Reshaping a minibinder for an insect gamma-glutamylcyclotransferase

The target, glutathione-specific gamma-glutamylcyclotransferase from Neoptera: MKPDNSDNNHIHNELNNGLKTHMFWIFGYGSLMWKTNFPFIKKYPGYIKGYTRRFYQFSPDHRGTNDLPGRVVTLLPSTDENCVWGIAYAIDSRDIDDVCAGLDLRERAGYTKKVIQFHTKINDDQIPSEVTVYIADENNEWYAGEASVQQIASRIAACSGTSGPNPEYVYRLAAEMRRIAPGEDDGHLFELETLLRIIESS

The starting design, a 73-residue minibinder: DDEFEDVRRRLRRFGIDDEEDQRRLFPFYRFLLRQRRRGFDRDFRPESFFSRENLRRFLRIARAFGGDFDFDF

Modelled complex:
């Protein structure tokens, strides 16, 4: 039985938190904020603490190619003063097995699964106390790591993949941030957006 | 292309004749091959994808994702 400790903690925490839910909650902080590929029944905007969002992951297929990989976001550990806004998606109990099986395949592809406290300004008794987050860290084969915002913008401007141009990813993410968290700061993202709009205005 | 048509022929041998299911499974098959090159589960082999049990399991996953398995978080 694969999941004696981790699955028990994950599932039991969701069920024992006083939430009357048989749901599984996934947190989207990148393209999941505007495009979901799995069935869900509810979504709530909110944030997690202790992380910062950075374009430190290469994208060799979706937003670039193997020879010229694009850059997309991942999360890096940070202080609890830093927040990452995103969207929590509820997966109904009927779909959990199939959706989780697909997500676990991606975990085996170098993503670390974590259960993290969820915060939101929405007042609803169905809000989860915790969400599952999939993070690509420096052990991921396509981890790009730190670069200047100018270097990241230049790479993004030159890349396109199966999901379209890499700049579109930045513009979509910035638009989603403005929609769900107006006035909230993500200096890295908005600086990239500004540079990209300058580069592409020619 | 040769790989897509080879995969379709192999899927038909297992009774998967529906073109939408074939279209859903091909990106999923390619994803698994890519993950093997990255050290994903040494026991997974491309030929094991083509078994009745595995195809049934993977088709459920591929259908749940609407045939679009190519996403990030």
């Amino acid at each position: 039985m694969k999941p004696d400790n981790s699955d028990n903690n994950h599932i039991h925490n969701e069920l024992n938190n006083g939430l009357k839910t048989h749901m599984f909650w996934i947190f989207g902080y990148g393209s999941l904020m505007w495009k979901t590929n799995f069935p869900f029944i509810k979504k709530y905007p909110g944030y997690i603490k202790g992380y910062t969002r950075r374009f430190y992951q290469f994208s060799p297929d979706h937003r670039g190619t193997n020879d010229l990989p694009g850059r997309v976001v991942t999360l890096l550990p940070s202080t609890d003063e830093n927040c990452v806004w995103g969207i929590a998606y509820a997966i109904d109990s009927r779909d959990i097995d199939d959706v989780c099986a697909g997500l676990d395949l991606r975990e085996r592809a170098g993503y670390t699964k974590k259960v993290i406290q969820f915060h939101t300004k929405i007042n609803d008794d169905q809000i989860p106390s915790e969400v599952t987050v999939y993070i690509a860290d420096e052990n991921n084969e396509w981890y790009a790591g730190e670069a200047s915002v100018q270097q990241i913008a230049s790479r993004i401007a030159a890349c396109s993949g199966t999901s379209g141009p890499n700049p579109e990813y930045v513009y979509r993410l910035a638009a989603e941030m403005r929609r769900i968290a107006p006035g909230e700061d993500d200096g890295h993202l908005f600086e990239l957006e500004t540079l990209l709009r300058i580069i592409e205005s020619s | 292309d040769d790989e897509f048509e080879d995969v379709r022929r192999r899927l038909r041998r297992f009774g998967i004749d529906d073109e939408e299911d074939q279209r859903r499974l091909f990106p999923f098959y390619r994803f698994l091959l890519r993950q093997r090159r990255r050290g994903f589960d040494r026991d997974f082999r491309p030929e094991s994808f083509f078994s009745r049990e595995n195809l049934r399991r993977f088709l459920r996953i591929a259908r749940a994702f609407g045939g679009d398995f190519d996403f990030d978080f």

The site on the target includes a helical stretch from Asp98 to Ala109 and a pocket lined by Tyr29, Leu32, Leu103, Arg106, Tyr111 and Tyr134. The binder meets it with its second and third helices, the loop between them and a C-terminal tail. Every structure and binding effect here is a computed prediction, and none has been measured. Each mutant is compared with the parent, the best design up to that point.

Would you expect D68E+D72N to loosen the binder's hold? In the tail, Asp68 forms a salt bridge with target Lys35 and touches Asn37, while the backbone of Asp72 hydrogen-bonds to target Ser31. Yes, the predicted hold loosens. The mutant has no reliable pose, so either the added length at 68 or the lost charge at 72 could be responsible.

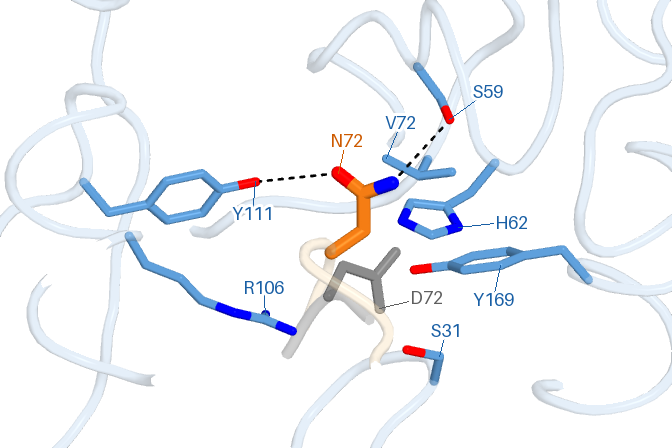
D72N near target Ser31, Val72 and Tyr169, with the old side chain gray, the new one orange and target residues blue. These views use one predicted model apiece and draw its polar contacts as dashes; a bond that most other predictions lack is treated as absent in the text.

If F40D+F69E were made, would it lose grip? Binder loop residue Phe40 rests on target Leu105 and Arg108, and Phe69 in the tail lies against target Gly102. Yes, its modelled grip weakens, and its placement becomes uncertain. Carboxylates are probably poor substitutes for rings covering largely nonpolar surface.

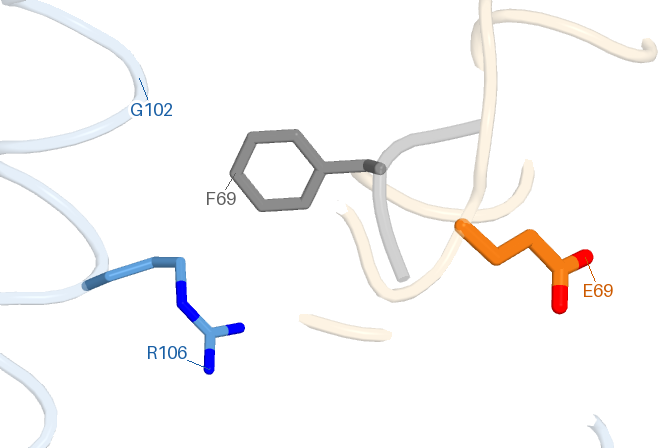
F69E laid onto the parent's pose, beside target Gly102 and Arg106.

Which direction does binding move with D68E+F71E? Binder Asp68 pairs with target Lys35, and Phe71 in the tail nestles against target Asn37, Leu103 and Arg106. Downward, in the prediction. No dependable pose emerges. Losing the ring may matter, but D68E has now appeared in two weaker mutants and could share the blame.

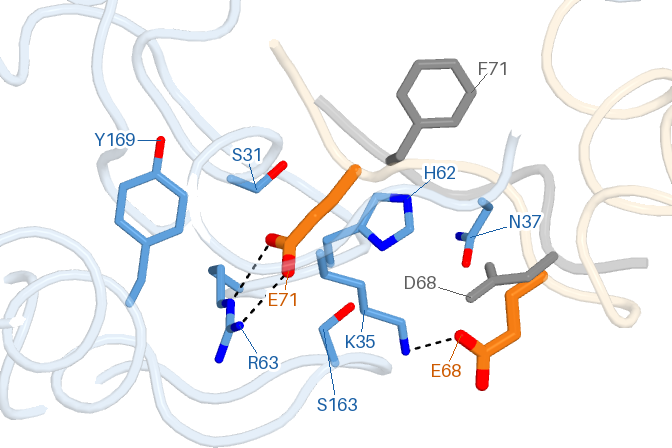
F71E and D68E with target Ser31, Lys35, Asn37 and His62.

Is D68Y+D70S+F73S an improvement or a regression? Binder Asp68 holds the Lys35 salt bridge, Asp70 hydrogen-bonds to target His62 and Thr162, and the terminal Phe73 fills the pocket. A large predicted regression, with no trustworthy pose. Serine would leave much of the pocket empty, though the other replacements also remove charged anchors.

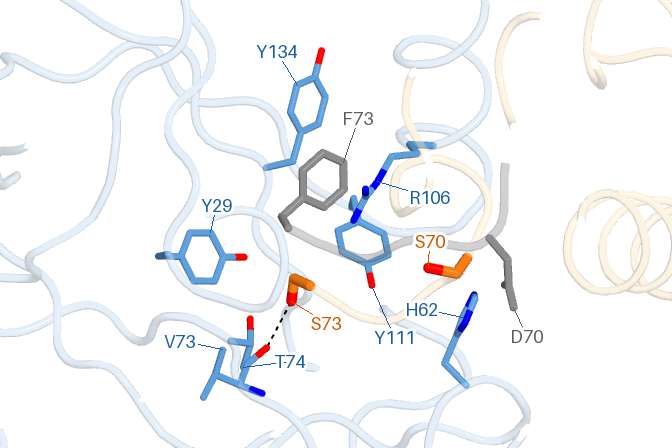
F73S and D70S with target Tyr29, His62, Arg106, Tyr111 and Tyr134.

Does D1S+R57K compromise recognition? Neither the binder's N-terminal Asp1 nor Arg57, in its third helix, keeps steady contact with the target. No, predicted recognition is about the same. The new side chains also stay clear of the target, which likely explains the tolerance. The starting design remains the parent.

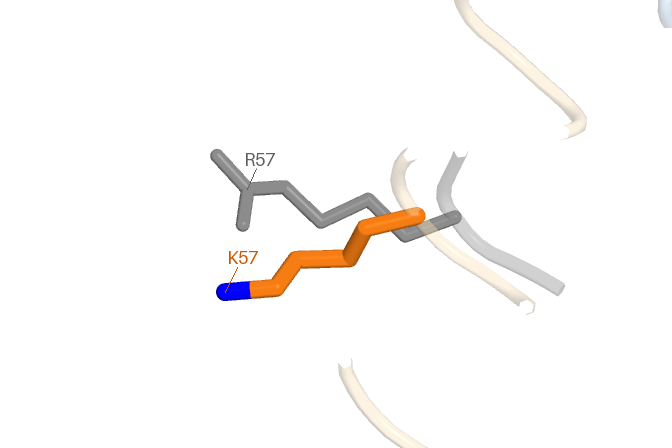
R57K, with no target residue close enough to be drawn.

Is F28Y+F65Y a weaker or stronger partner? Phe28, in the binder's second helix, leans on target Leu105, while Phe65, in the third, sits among target Asn37, Phe38, Val99 and Gly102. Weaker, the prediction suggests, and the pose is unresolved. Each tyrosine adds a hydroxyl that may be awkward to fit against these mostly greasy patches.

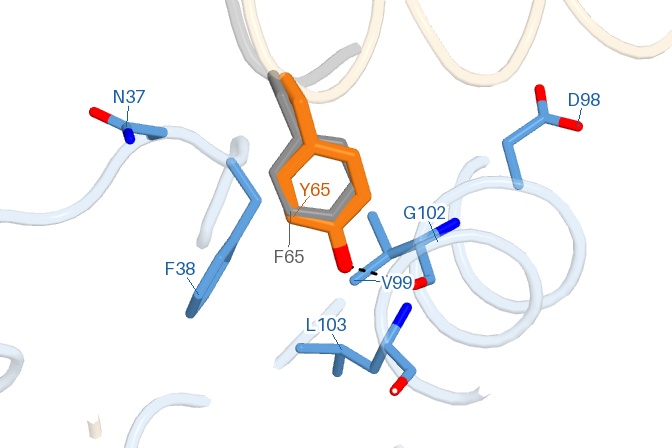
F65Y among target Asn37, Phe38, Val99, Gly102 and Leu103.

Would you expect F31M+R60L to loosen the hold? Phe31, in the binder's second helix, lies against target Arg106, and Arg60, in the third, forms a salt bridge with target Asp98. Yes, the computed hold is looser, without a settled pose. Leucine cannot keep the salt bridge and methionine lacks the flat ring, so either loss could count.

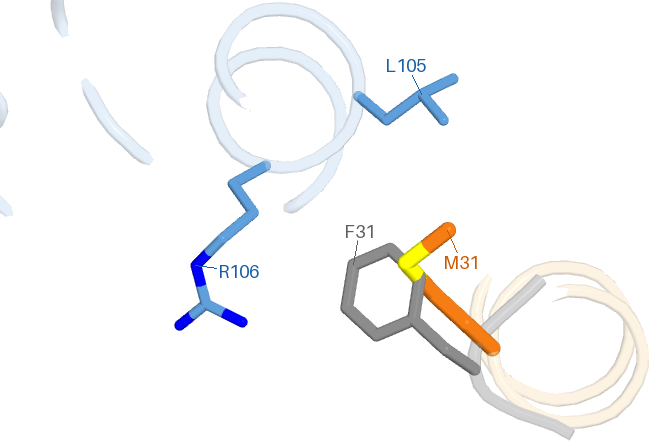
F31M laid onto the parent's pose, beside target Leu105 and Arg106.

Would F28K+F31L+F73Y lose grip? These binder phenylalanines touch target Leu105, Arg106 and the pocket, respectively. Yes, the predicted grip falls sharply. With no credible pose to inspect, a charge beside Leu105, a lost ring at 31 and a hydroxyl in the pocket all remain suspects.

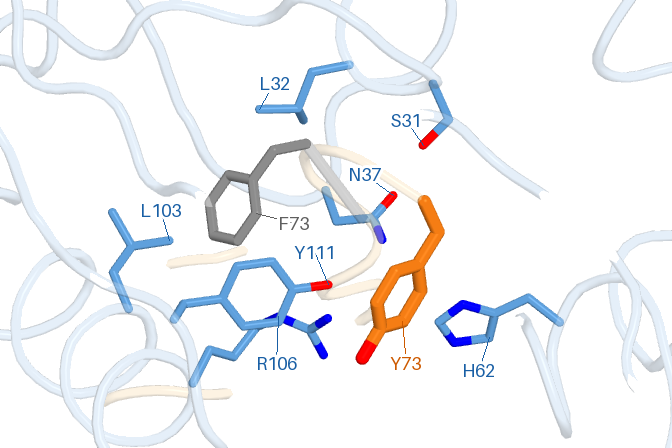
F73Y laid onto the parent's pose, with target Leu32, Leu103, Arg106 and Tyr111.

Which way does binding move with Q35L+D41I? Gln35, in the binder's second helix, touches target Ala109, and Asp41, in the following loop, forms a salt bridge with target Arg108. Upward, by a large predicted margin. Leu35 keeps the Ala109 contact, plausibly a better match for that methyl group, while Ile41 makes no steady contact. The tail also shifts, gaining hydrogen bonds to target His62 and Arg106 while giving up some other contacts. Neither replacement can take sole credit, and both carry into the new parent.

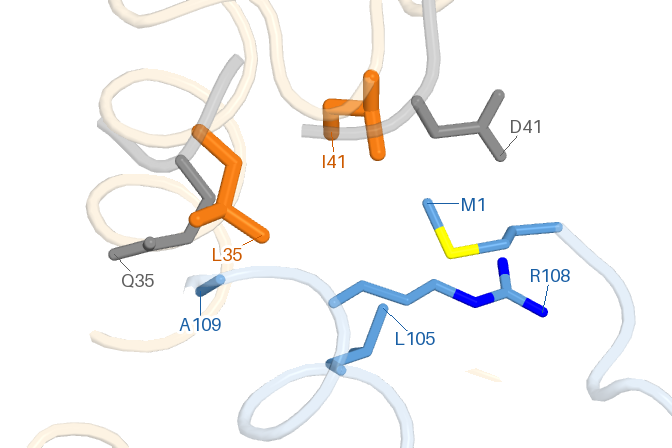
Q35L and D41I near target Leu105, Arg108 and Ala109.

Is F65Y+F73Y an improvement or a regression? Binder Phe65 now contacts target Phe38, Val99, Gly102 and Leu103, and Phe73 still occupies the pocket. A steep regression in predicted binding. Tyr65 hydrogen-bonds to the backbone of target Val99 and Leu103 but stops packing against Phe38 and Leu103. Tyr73 reaches target Ile26 and loses Arg106. Burying the hydroxyls may cost more than the new bonds repay.

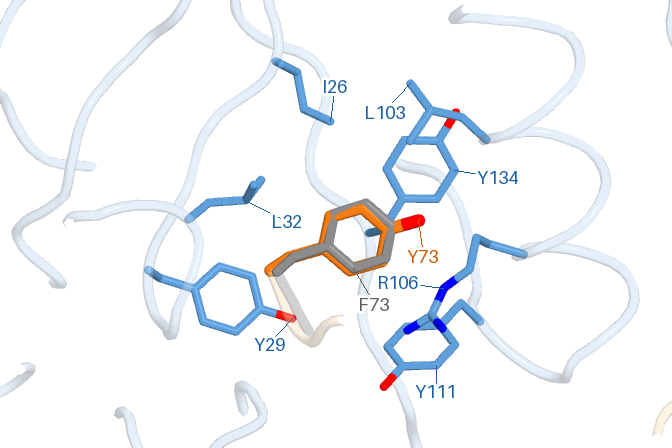
F73Y among target Ile26, Tyr29, Leu32, Leu103, Tyr111 and Tyr134.

Does F40L+G66D compromise recognition? Binder Phe40 now rests on target Ala109, and Gly66, at the start of the tail, only grazes target Asn37. No, modelled recognition improves. Leu40 and Asp66 make essentially the same contacts as before, so these do not explain the gain. This mutant becomes the parent.

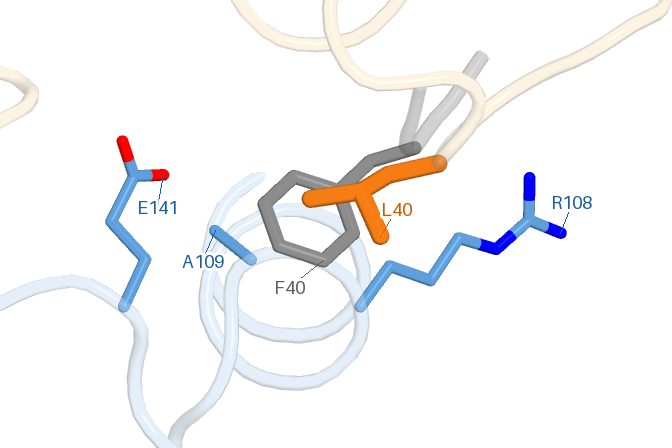
F40L near target Arg108, Ala109 and Glu141.

Is D66R+F73Y a weaker or stronger partner? Binder Asp66 just brushes target Asn37, while Phe73 sits in the pocket, its backbone bonded to target Tyr29 and Gly30. Much weaker, by prediction. Arg66 engages Asn37 and Tyr73 adds a hydrogen bond to target Arg106, but binder Asp68 loses its bonds to Asn37 and His62. All three mutants containing F73Y fare far worse, which suggests the pocket disfavors the hydroxyl, although it is never tested alone.

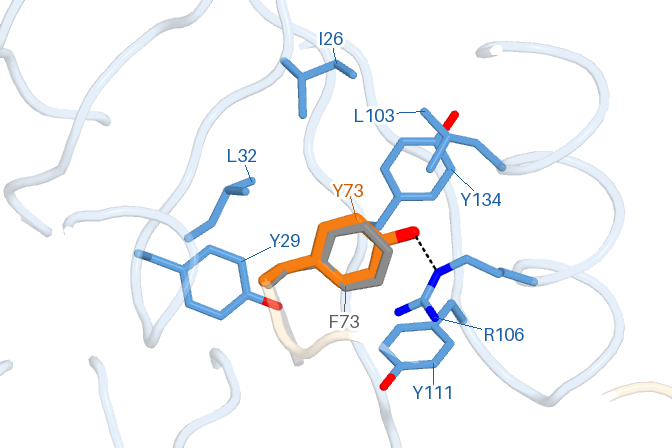
F73Y with target Tyr29, Leu32, Arg106, Tyr111 and Tyr134.

Would you expect L40Y+D66L+D72Q to loosen the hold? Binder Leu40 touches target Ala109, Asp66 skims Asn37, and Asp72 now hydrogen-bonds to target Ser31 and Tyr169. Yes, the predicted hold is far looser, and the pose is in doubt. The longer, neutral glutamine may fail to reproduce the bonds of Asp72, though the other replacements could contribute.

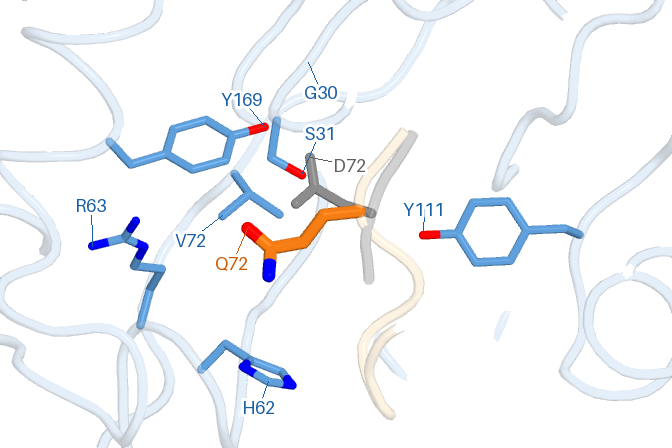
D72Q near target Ser31, His62, Val72 and Tyr169.

If F28L+R30K+I41L were made, would it lose grip? Binder Phe28 leans on target Leu105, Arg30 in the same helix has no lasting contact, and Ile41 hardly reaches target Arg108. No, its computed grip tightens. Leu41 settles against Arg108, perhaps because its branching suits that side chain's aliphatic stem. Meanwhile Leu28 only skirts Leu105, Lys30 stays free and binder Leu40 lets go of Ala109. All three replacements carry forward, their separate effects unknown.

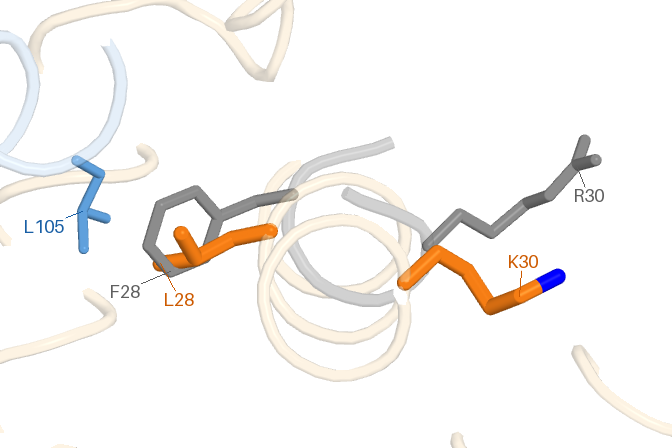
F28L and R30K with target Leu105.

Which direction does binding move with F71D+D72F+F73I? Binder Phe71 contacts target Leu32 and Phe38, Asp72 bonds to target Ser31 and Tyr169, and Phe73 fills the pocket. Far downward, in the model. The tail rearranges, with Asp71 turning toward target Ser31 and His62 and Phe72 toward Leu103. Ile73 keeps its backbone bonds but misses target Leu32 and Leu103, and binder Asp70 loses a salt bridge to Arg106. The order of rings and acids along the tail seems to matter.

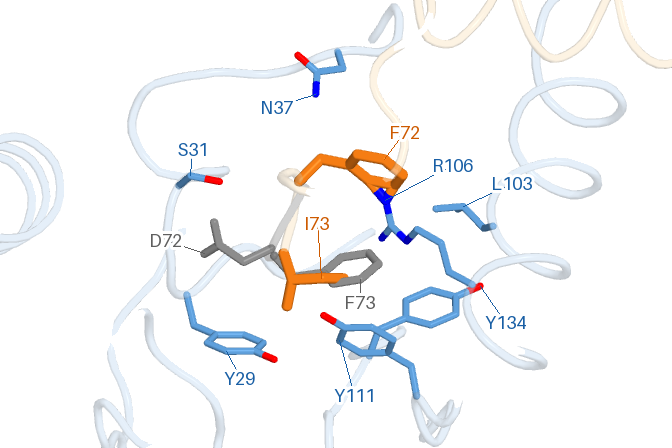
F73I and D72F with target Tyr29, Ser31, Leu103, Arg106 and Tyr111.

The best design overall carries F28L+R30K+Q35L+F40L+D41L+G66D. It is predicted to bind far better than the start, with a confidently modelled interface.

Its sequence: DDEFEDVRRRLRRFGIDDEEDQRRLFPLYKFLLRLRRRGLLRDFRPESFFSRENLRRFLRIARAFDGDFDFDF

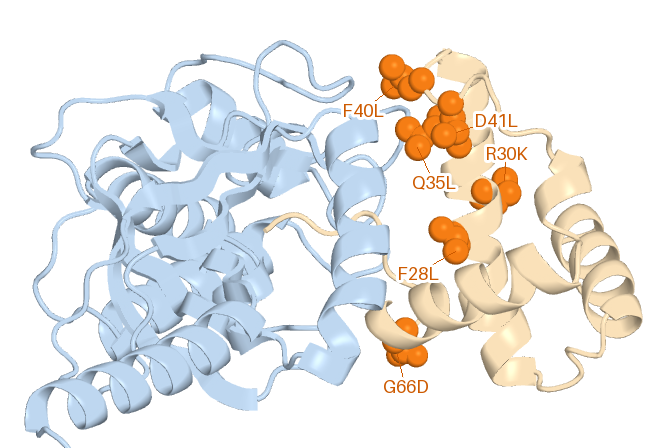
The final complex, with the target pale blue, the binder pale orange and side chains that differ from the start as orange spheres.

The predictions favor keeping the binder's tail pattern: Phe73 in the pocket with its backbone bonded to target Tyr29 and Gly30, Asp72 at Ser31 and Tyr169, Phe71 against Leu32 and Phe38, Asp70 paired with Arg106, and Asp68 at Asn37 and His62. Along the target's helical stretch, they favor nonpolar cover from binder Phe31, Leu32, Leu35, Leu41, Ile61 and Phe65, flanked by salt bridges from binder Arg60 to target Asp98 and binder Arg38 to target Glu141.

Because the replacements come in groups, the cautions are inferences. The predictions argue against tyrosine at binder position 65 or 73, a smaller residue at 73, acids in place of Phe69 or Phe71, and replacing Asp68 or Asp72. The gains all come from mutants that put leucine in the second helix or the loop after it while leaving residues 68 to 73 intact.